The target is a DUF302 domain-containing protein. Its binding site runs across strands, helices and loops, with a largely nonpolar middle and charged side chains around it.

Target sequence: MSLTIATTLHTDFEDAVQRTRDALAEVGFGVLTEIDMTATLKKKLDADIEDYLILGACNPGFAHRALQVERQVGALLPCNVTVRRNPENAEEIFVEAVDPRTLMAAAGNEELTAAAEEVSDLLAKAVNSLN

The starting design is a minibinder of 69 residues: SDREFAEALPPEEAAAFKAIMVLEYRKLQSMAENGGGLERDIAEDAMRKARENFGGYFDENIRPALAAQ

The predicted pose of the binder on its target:
Amino acid sequence: MSLTIATTLHTDFEDAVQRTRDALAEVGFGVLTEIDMTATLKKKLDADIEDYLILGACNPGFAHRALQVERQVGALLPCNVTVRRNPENAEEIFVEAVDPRTLMAAAGNEELTAAAEEVSDLLAKAVNSLN
Amino acid sequence: SDREFAEALPPEEAAAFKAIMVLEYRKLQSMAENGGGLERDIAEDAMRKARENFGGYFDENIRPALAAQ
């Protein structure tokens, strides 16, 4: 079981971000947070890193079911999806989503595991659709 | 759009989406209050982006819940 569901794109960064947002929406994930690590680190630390964006993605149906079963799950949600340039090959953009199956296994609840499998299949569909 | 996604949700899903969003922004708010300048900037930028992406949805549904704590 992998920590992430991932793919690699060969397109410009802005297009990769927009296609990722669109793919997530198609399978029922809303993006509720966006953190631009590249800009933040440059502004505050004068550090140069590759294009690197963190999206907090939430499937509301899954979130609803998970919170009803286990209130502590709020500490594990939303699921992060990163869009980042490969520092070793500027033509490659990585899209990496934390796998809900792996994330919910930490909670140790069988009802959450079954729901996580369903939502993980949707997330994999979104990520794999990008290639 | 993000606003259209949020506004189209059925009632139970809308409540869950709002709850997760409120919890996330409360964590960011706490981080900004207890952390350093980097943490504050991350939180402020995230809130600015939320207002840009969600428009009135954020101001009507999320910001009041953050203020009510």

Three binder helices meet the site. Helix 1 lays Phe5 on the target's Gly28, Phe29, Gly30 and Pro60. Helix 2 sets Phe17, Ile20 and Met21 around the target's Leu32, and helix 3 follows the target from Val31 to Lys44. Every structure here is computed, and every outcome is inferred from those models rather than measured. Each mutant is compared with the parent, the best design up to that point.

The first mutant carries Phe5Met and ranks far worse than the parent. The aromatic ring covers the target's Gly28 to Gly30 and Pro60, whereas with methionine the binder cannot be placed reliably at all. Glycines leave backbone exposed, and a flat ring probably fits that surface better than a flexible chain does.

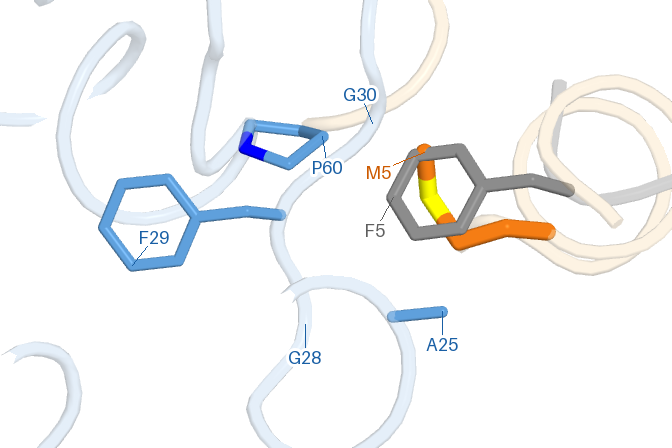
Phe5Met near Gly28, Phe29, Gly30 and Pro60, with the old side chain gray, the new one orange and the target's residues blue. The close-ups each come from a single predicted structure, whose polar contacts are dashed; a bond that most other predictions lack is treated as absent in the text.

With Asp2Trp, the ranking hardly moves. Aspartate forms a salt bridge with the target's Arg21, while tryptophan rests on Ala25, Gly30 and Val31. Elsewhere, the binder's Lys49 leaves the target's Glu34. The new packing may simply offset the losses, and the parent stays.

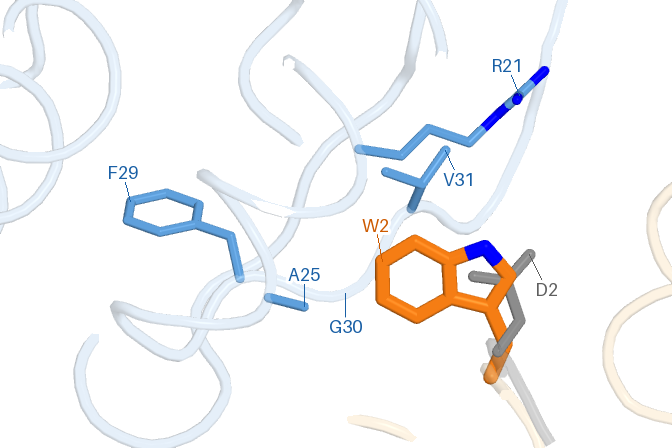
Asp2Trp beside the target's Arg21, Ala25, Gly30 and Val31.

Ala16Leu and Phe17Tyr together rank worse. Both larger residues keep their target partners: Ala63 and His64 for position 16, and Gly30, Leu32, Cys58 and Pro60 for position 17. The binder's Phe5 gains the target's Ala25, but its Glu13 loses Pro60 and its Ile20 loses Leu32 and Leu77. Added bulk may shift helix 2, although neither swap can be blamed alone.

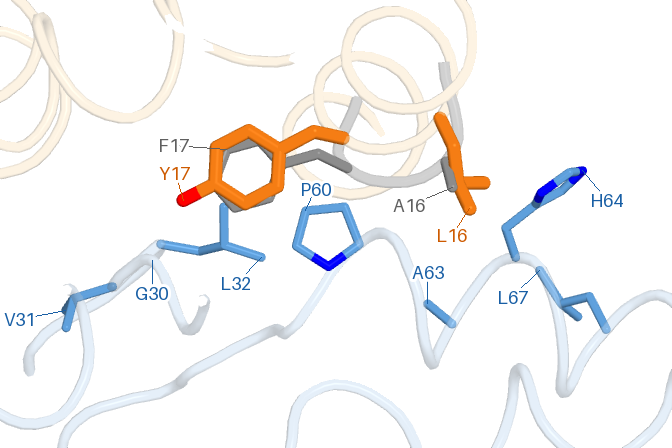
Ala16Leu and Phe17Tyr among the target's Gly30, Leu32, Pro60, Ala63 and His64.

Pairing Tyr25Ser with Asp45Met gives a mutant that ranks worse. Tyrosine hydrogen-bonds to the backbone of the target's Leu32 and lies against Thr33, and the much shorter serine keeps no lasting contact. Methionine packs against the target's Asp36, which aspartate only grazes. That gain plausibly fails to repay the loss of the tyrosine, but the two effects are not separated.

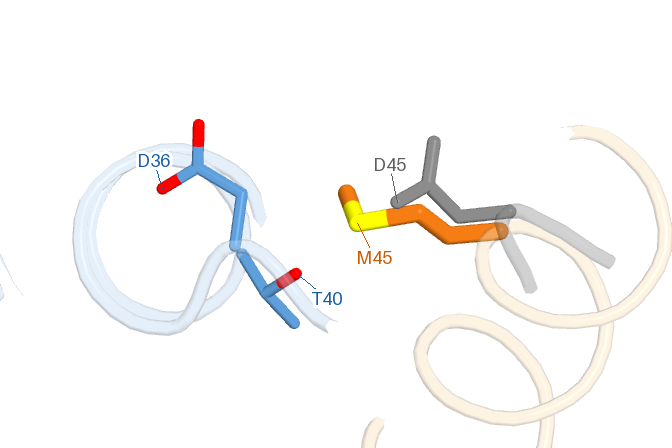
Asp45Met with the target's Asp36 and Thr40.

The mutant combining Glu13Met and Asn53Ile ranks worse. Methionine sits on the target's Pro60 and Gly61 just as glutamate does, but isoleucine cannot make asparagine's hydrogen bond to Glu34 and only brushes that residue and Arg21. The target's Val31 also trades the binder's Phe54 for Asp2, and its Ala63 trades Ala16 for Ile20. With so many shifts, the cause is uncertain.

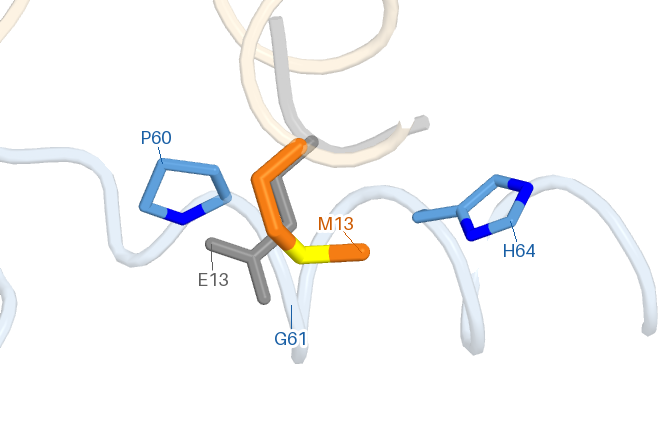
Glu13Met next to the target's Pro60, Gly61 and His64.

Lys27Leu with Leu38Ile ranks worse than the parent. Lysine just reaches the target's Gly74, Ala75 and Leu77, while leucine in its place finds no stable partner. At position 38, isoleucine keeps the contact with the target's Lys44 and adds Leu45. The cost could lie in losing the long polar chain, or in placing a beta-branched residue in a helix.

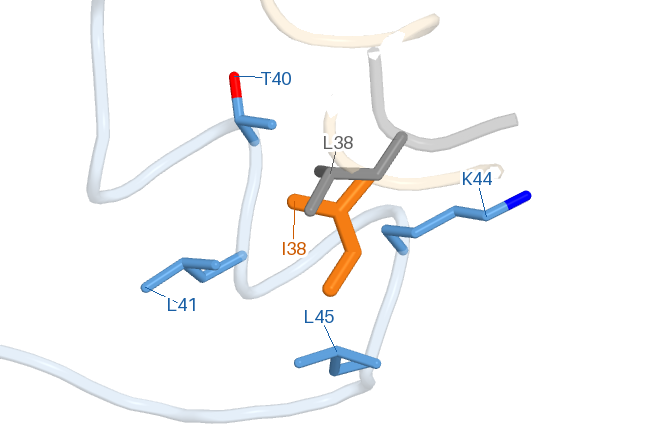
Leu38Ile near the target's Thr40, Leu41, Lys44 and Leu45.

When Phe5Ile and Leu9Thr are made together, the design ranks far worse. In the parent both residues touch the target's Pro60, and Phe5 also covers Gly28 to Gly30. The mutant has no dependable bound model from which to read contacts. Since Phe5Met alone has a similar effect, losing the ring is a likely cause, though threonine may contribute.

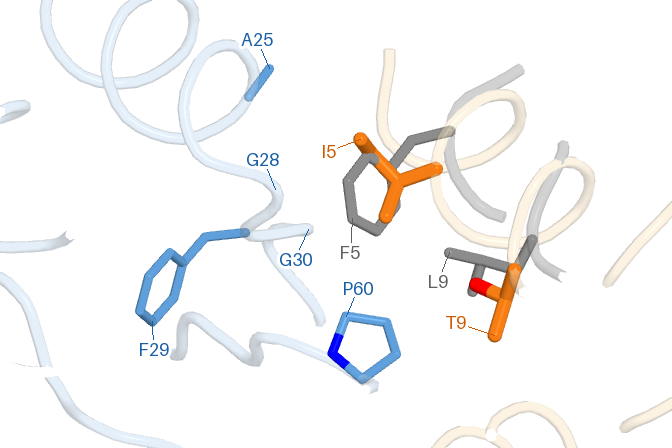
Phe5Ile and Leu9Thr with the target's Gly28, Phe29, Gly30 and Pro60.

Asp2Glu plus Phe54Met ranks worse. Glutamate preserves the salt bridge to the target's Arg21 and adds a contact with Val31. Phe54 lies on the target's Val31 and Leu32, whereas methionine merely skims Val31. The binder's Ala16 and Phe17 also lose the target's Ala63 and Cys58, respectively. Thinner nonpolar packing is a reasonable explanation, and the starting design is still the parent.

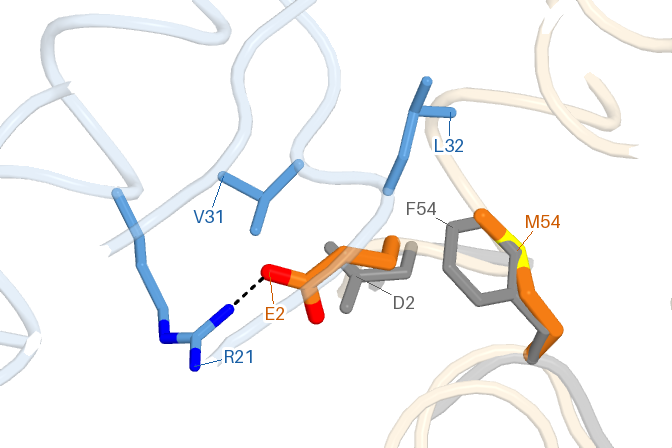
Asp2Glu and Phe54Met beside the target's Arg21, Val31 and Leu32.

The single swap Lys27Arg ranks better. Where lysine makes only glancing contact with the target's Gly74, Ala75 and Leu77, arginine hydrogen-bonds to the backbone of Gly74 and Leu77. The charge is unchanged, so the benefit probably comes from the guanidinium group, which reaches farther and offers several donors to backbone carbonyls. The leucine tried earlier has no side-chain donor. This mutant becomes the parent.

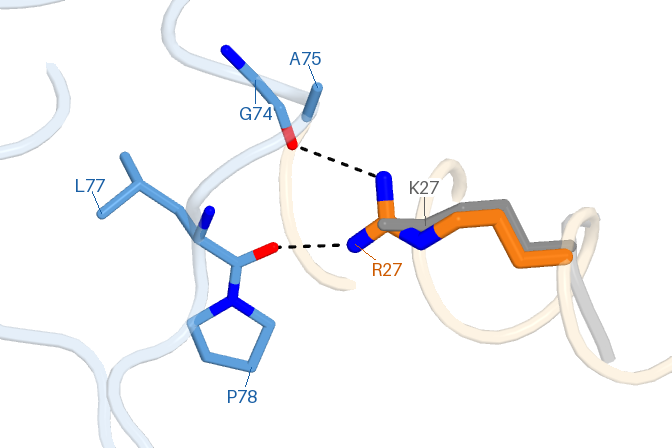
Lys27Arg near the target's Gly74, Ala75, Leu77 and Pro78.

On that background, Asp41Glu ranks better. In the parent, aspartate forms salt bridges with the target's Lys43 and Lys44 and leans on Lys44. Glutamate keeps only the Lys43 bridge but packs against Thr40, Lys43 and Lys44. Its extra methylene seems to improve the fit while retaining a charge suited to the lysines. Glu41 is carried forward with Arg27.

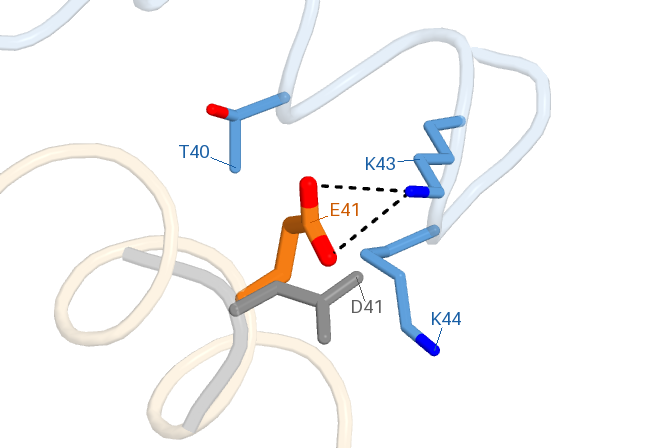
Asp41Glu with the target's Thr40, Lys43 and Lys44.

Asn53Asp ranks about level with the new parent and is not kept. Asparagine here sits at the edge of contact with the target's Arg21 and Glu34. Aspartate gains a salt bridge to Arg21 but also brings its negative charge close to Glu34, so attraction and repulsion may cancel.

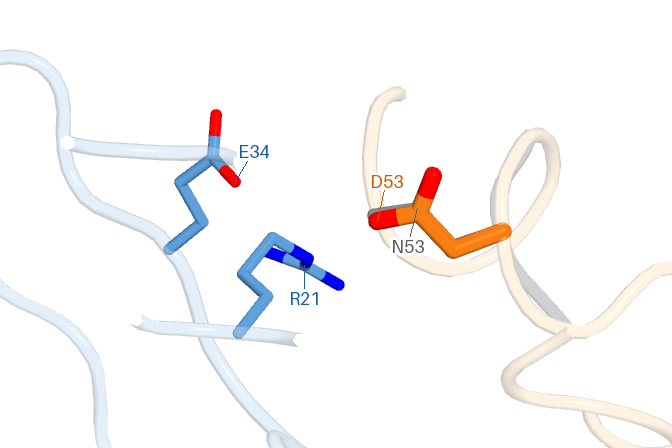
Asn53Asp beside the target's Arg21 and Glu34.

Glu12Ala leaves the ranking essentially unchanged. Alanine touches the target's His64, as glutamate does, which suggests that this contact needs neither a long side chain nor a charge. The parent retains Glu12.

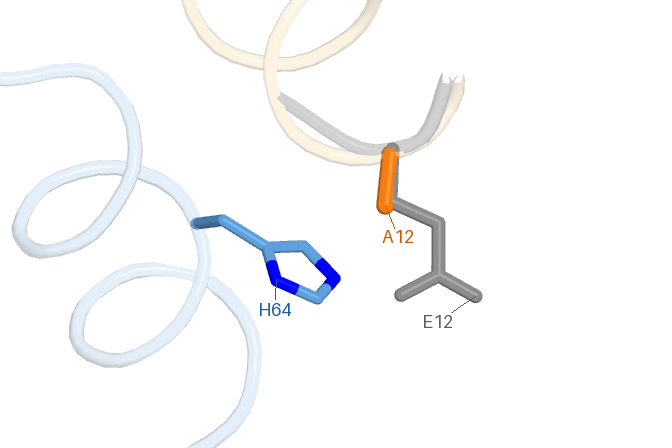
Glu12Ala next to the target's His64.

With Lys49Asn, the design ranks far worse. Asparagine maintains lysine's packing against the target's Glu34 and even adds a hydrogen bond to its backbone. On helix 2, however, the binder's Glu24 loses the target's Leu32 and Thr33, and Tyr25 loses its hydrogen bond to the Leu32 backbone. The shorter residue may make its new bond at the expense of the neighboring helix, so a swap has to be judged across the whole interface.

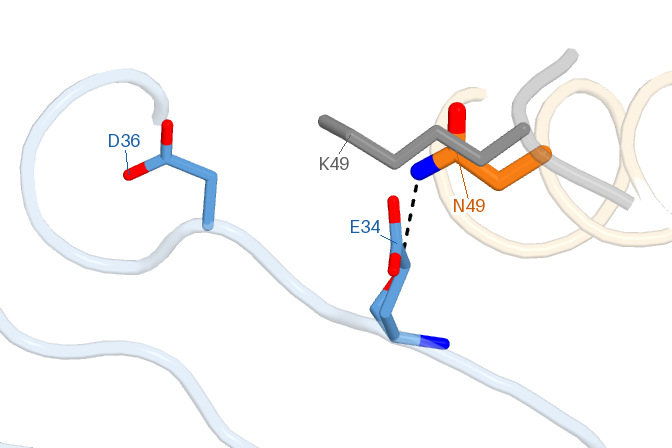
Lys49Asn near the target's Glu34 and Asp36.

Phe17Tyr combined with Ala19Arg ranks better. Tyrosine covers the same target residues as phenylalanine: Gly30, Leu32, Cys58 and Pro60. Ala19 has no persistent contact, and arginine puts a positive charge near the target's Arg71, which is normally unfavorable. The binder's Tyr25 gains packing on the target's Leu32, while its Ile20 loses Leu32 and Pro78 and its Leu23 loses Gly74. These contacts do not explain the improvement. Neither swap is tested alone, and Tyr17 also appears in the worse-ranking mutant with Leu16, so the credit goes to the pair. Both enter the parent.

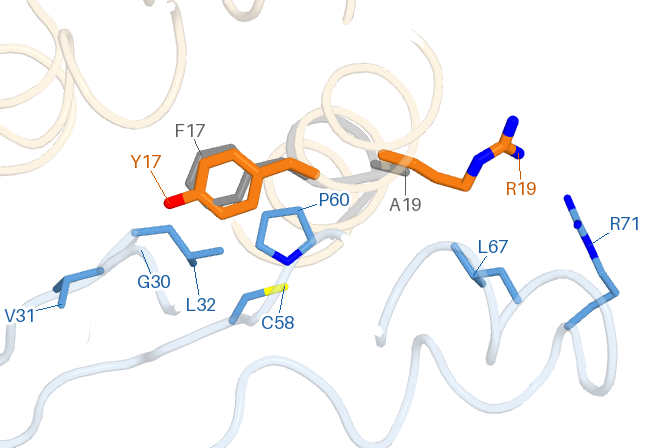
Phe17Tyr and Ala19Arg among the target's Gly30, Leu32, Cys58, Pro60 and Arg71.

Ala50Val ranks about the same. Alanine scarcely reaches the target's Leu32, whereas valine packs against Thr33. Leu32 regains the binder's Ile20 but loses Glu24 and Tyr25, including the backbone hydrogen bond. The swap appears to redistribute contacts and is not adopted. It also suggests that losing this bond cannot by itself account for the Lys49Asn result.

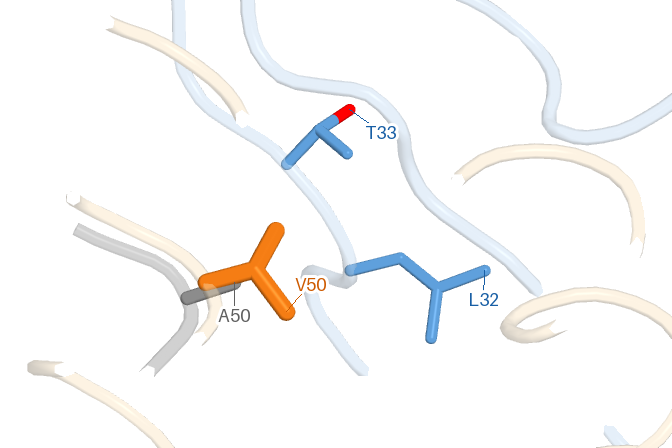
Ala50Val with the target's Leu32 and Thr33.

Glu12Gln makes no clear difference to the ranking, and the parent stands. Glutamate now both touches and hydrogen-bonds to the target's His64, and glutamine does the same. As with alanine, the charge seems dispensable.

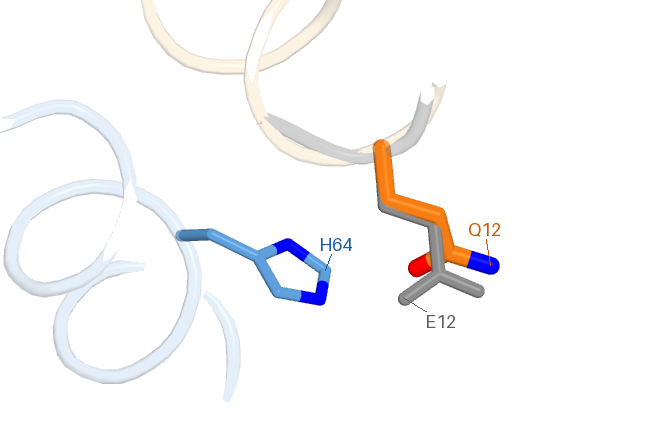
Glu12Gln beside the target's His64.

The Val22Thr mutant ranks on a par with the parent and is set aside. Neither residue holds a contact with the target, and their similar shapes probably leave the interface undisturbed.

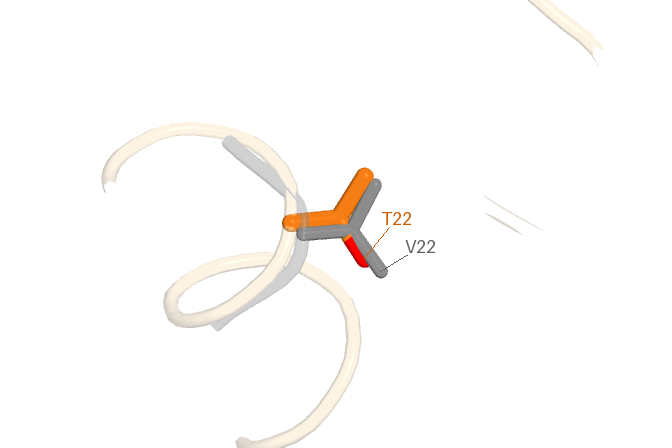
Val22Thr on the binder, with no target residue close enough to be drawn.

The best design overall carries Phe17Tyr, Ala19Arg, Lys27Arg and Asp41Glu. It ranks far better than the starting design, and its interface is predicted with confidence.

Final sequence: SDREFAEALPPEEAAAYKRIMVLEYRRLQSMAENGGGLEREIAEDAMRKARENFGGYFDENIRPALAAQ

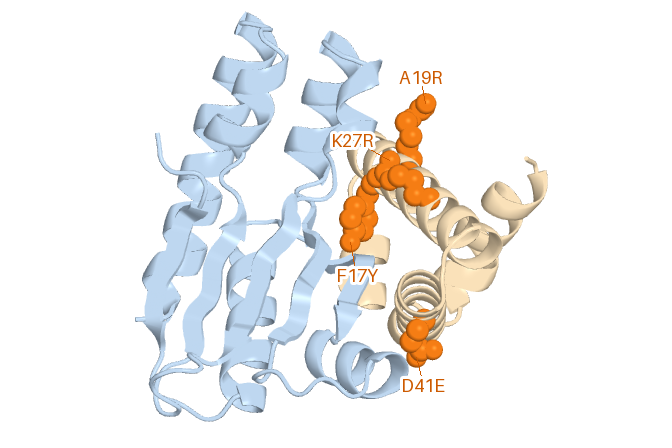
The whole final complex, with the target pale blue, the binder pale orange and the side chains that differ from the start as orange spheres.

Against this target, the predictions favor a binder that covers the nonpolar middle of the site with rings and aliphatic chains. The clearest case is phenylalanine at binder position 5, over the target's Gly28 to Gly30 and Pro60. An aromatic residue at 17, together with Ile20, Met21, Tyr25 and Phe54, covers the surface around the target's Leu32 and Cys58. Support for keeping Tyr25 and Phe54 comes only from paired swaps, and Ile20 and Met21 are never varied.

Around that center, the models prefer long polar side chains: arginine at 27 to bond with the backbone of the target's Gly74 and Leu77, glutamate at 41 to lie along its Thr40, Lys43 and Lys44, and lysine rather than asparagine at 49, beside its Glu34. Tyr17 and Arg19 are favored as a pair, for reasons that remain unclear. Binder positions 2, 12, 22, 50 and 53 tolerate the single swaps tried, without gain. The predictions argue most strongly against removing the ring at 5 or replacing Lys49 with asparagine. They also discourage enlarging 16 and 17 together and, more tentatively, giving up the aromatic side chains at 25 and 54.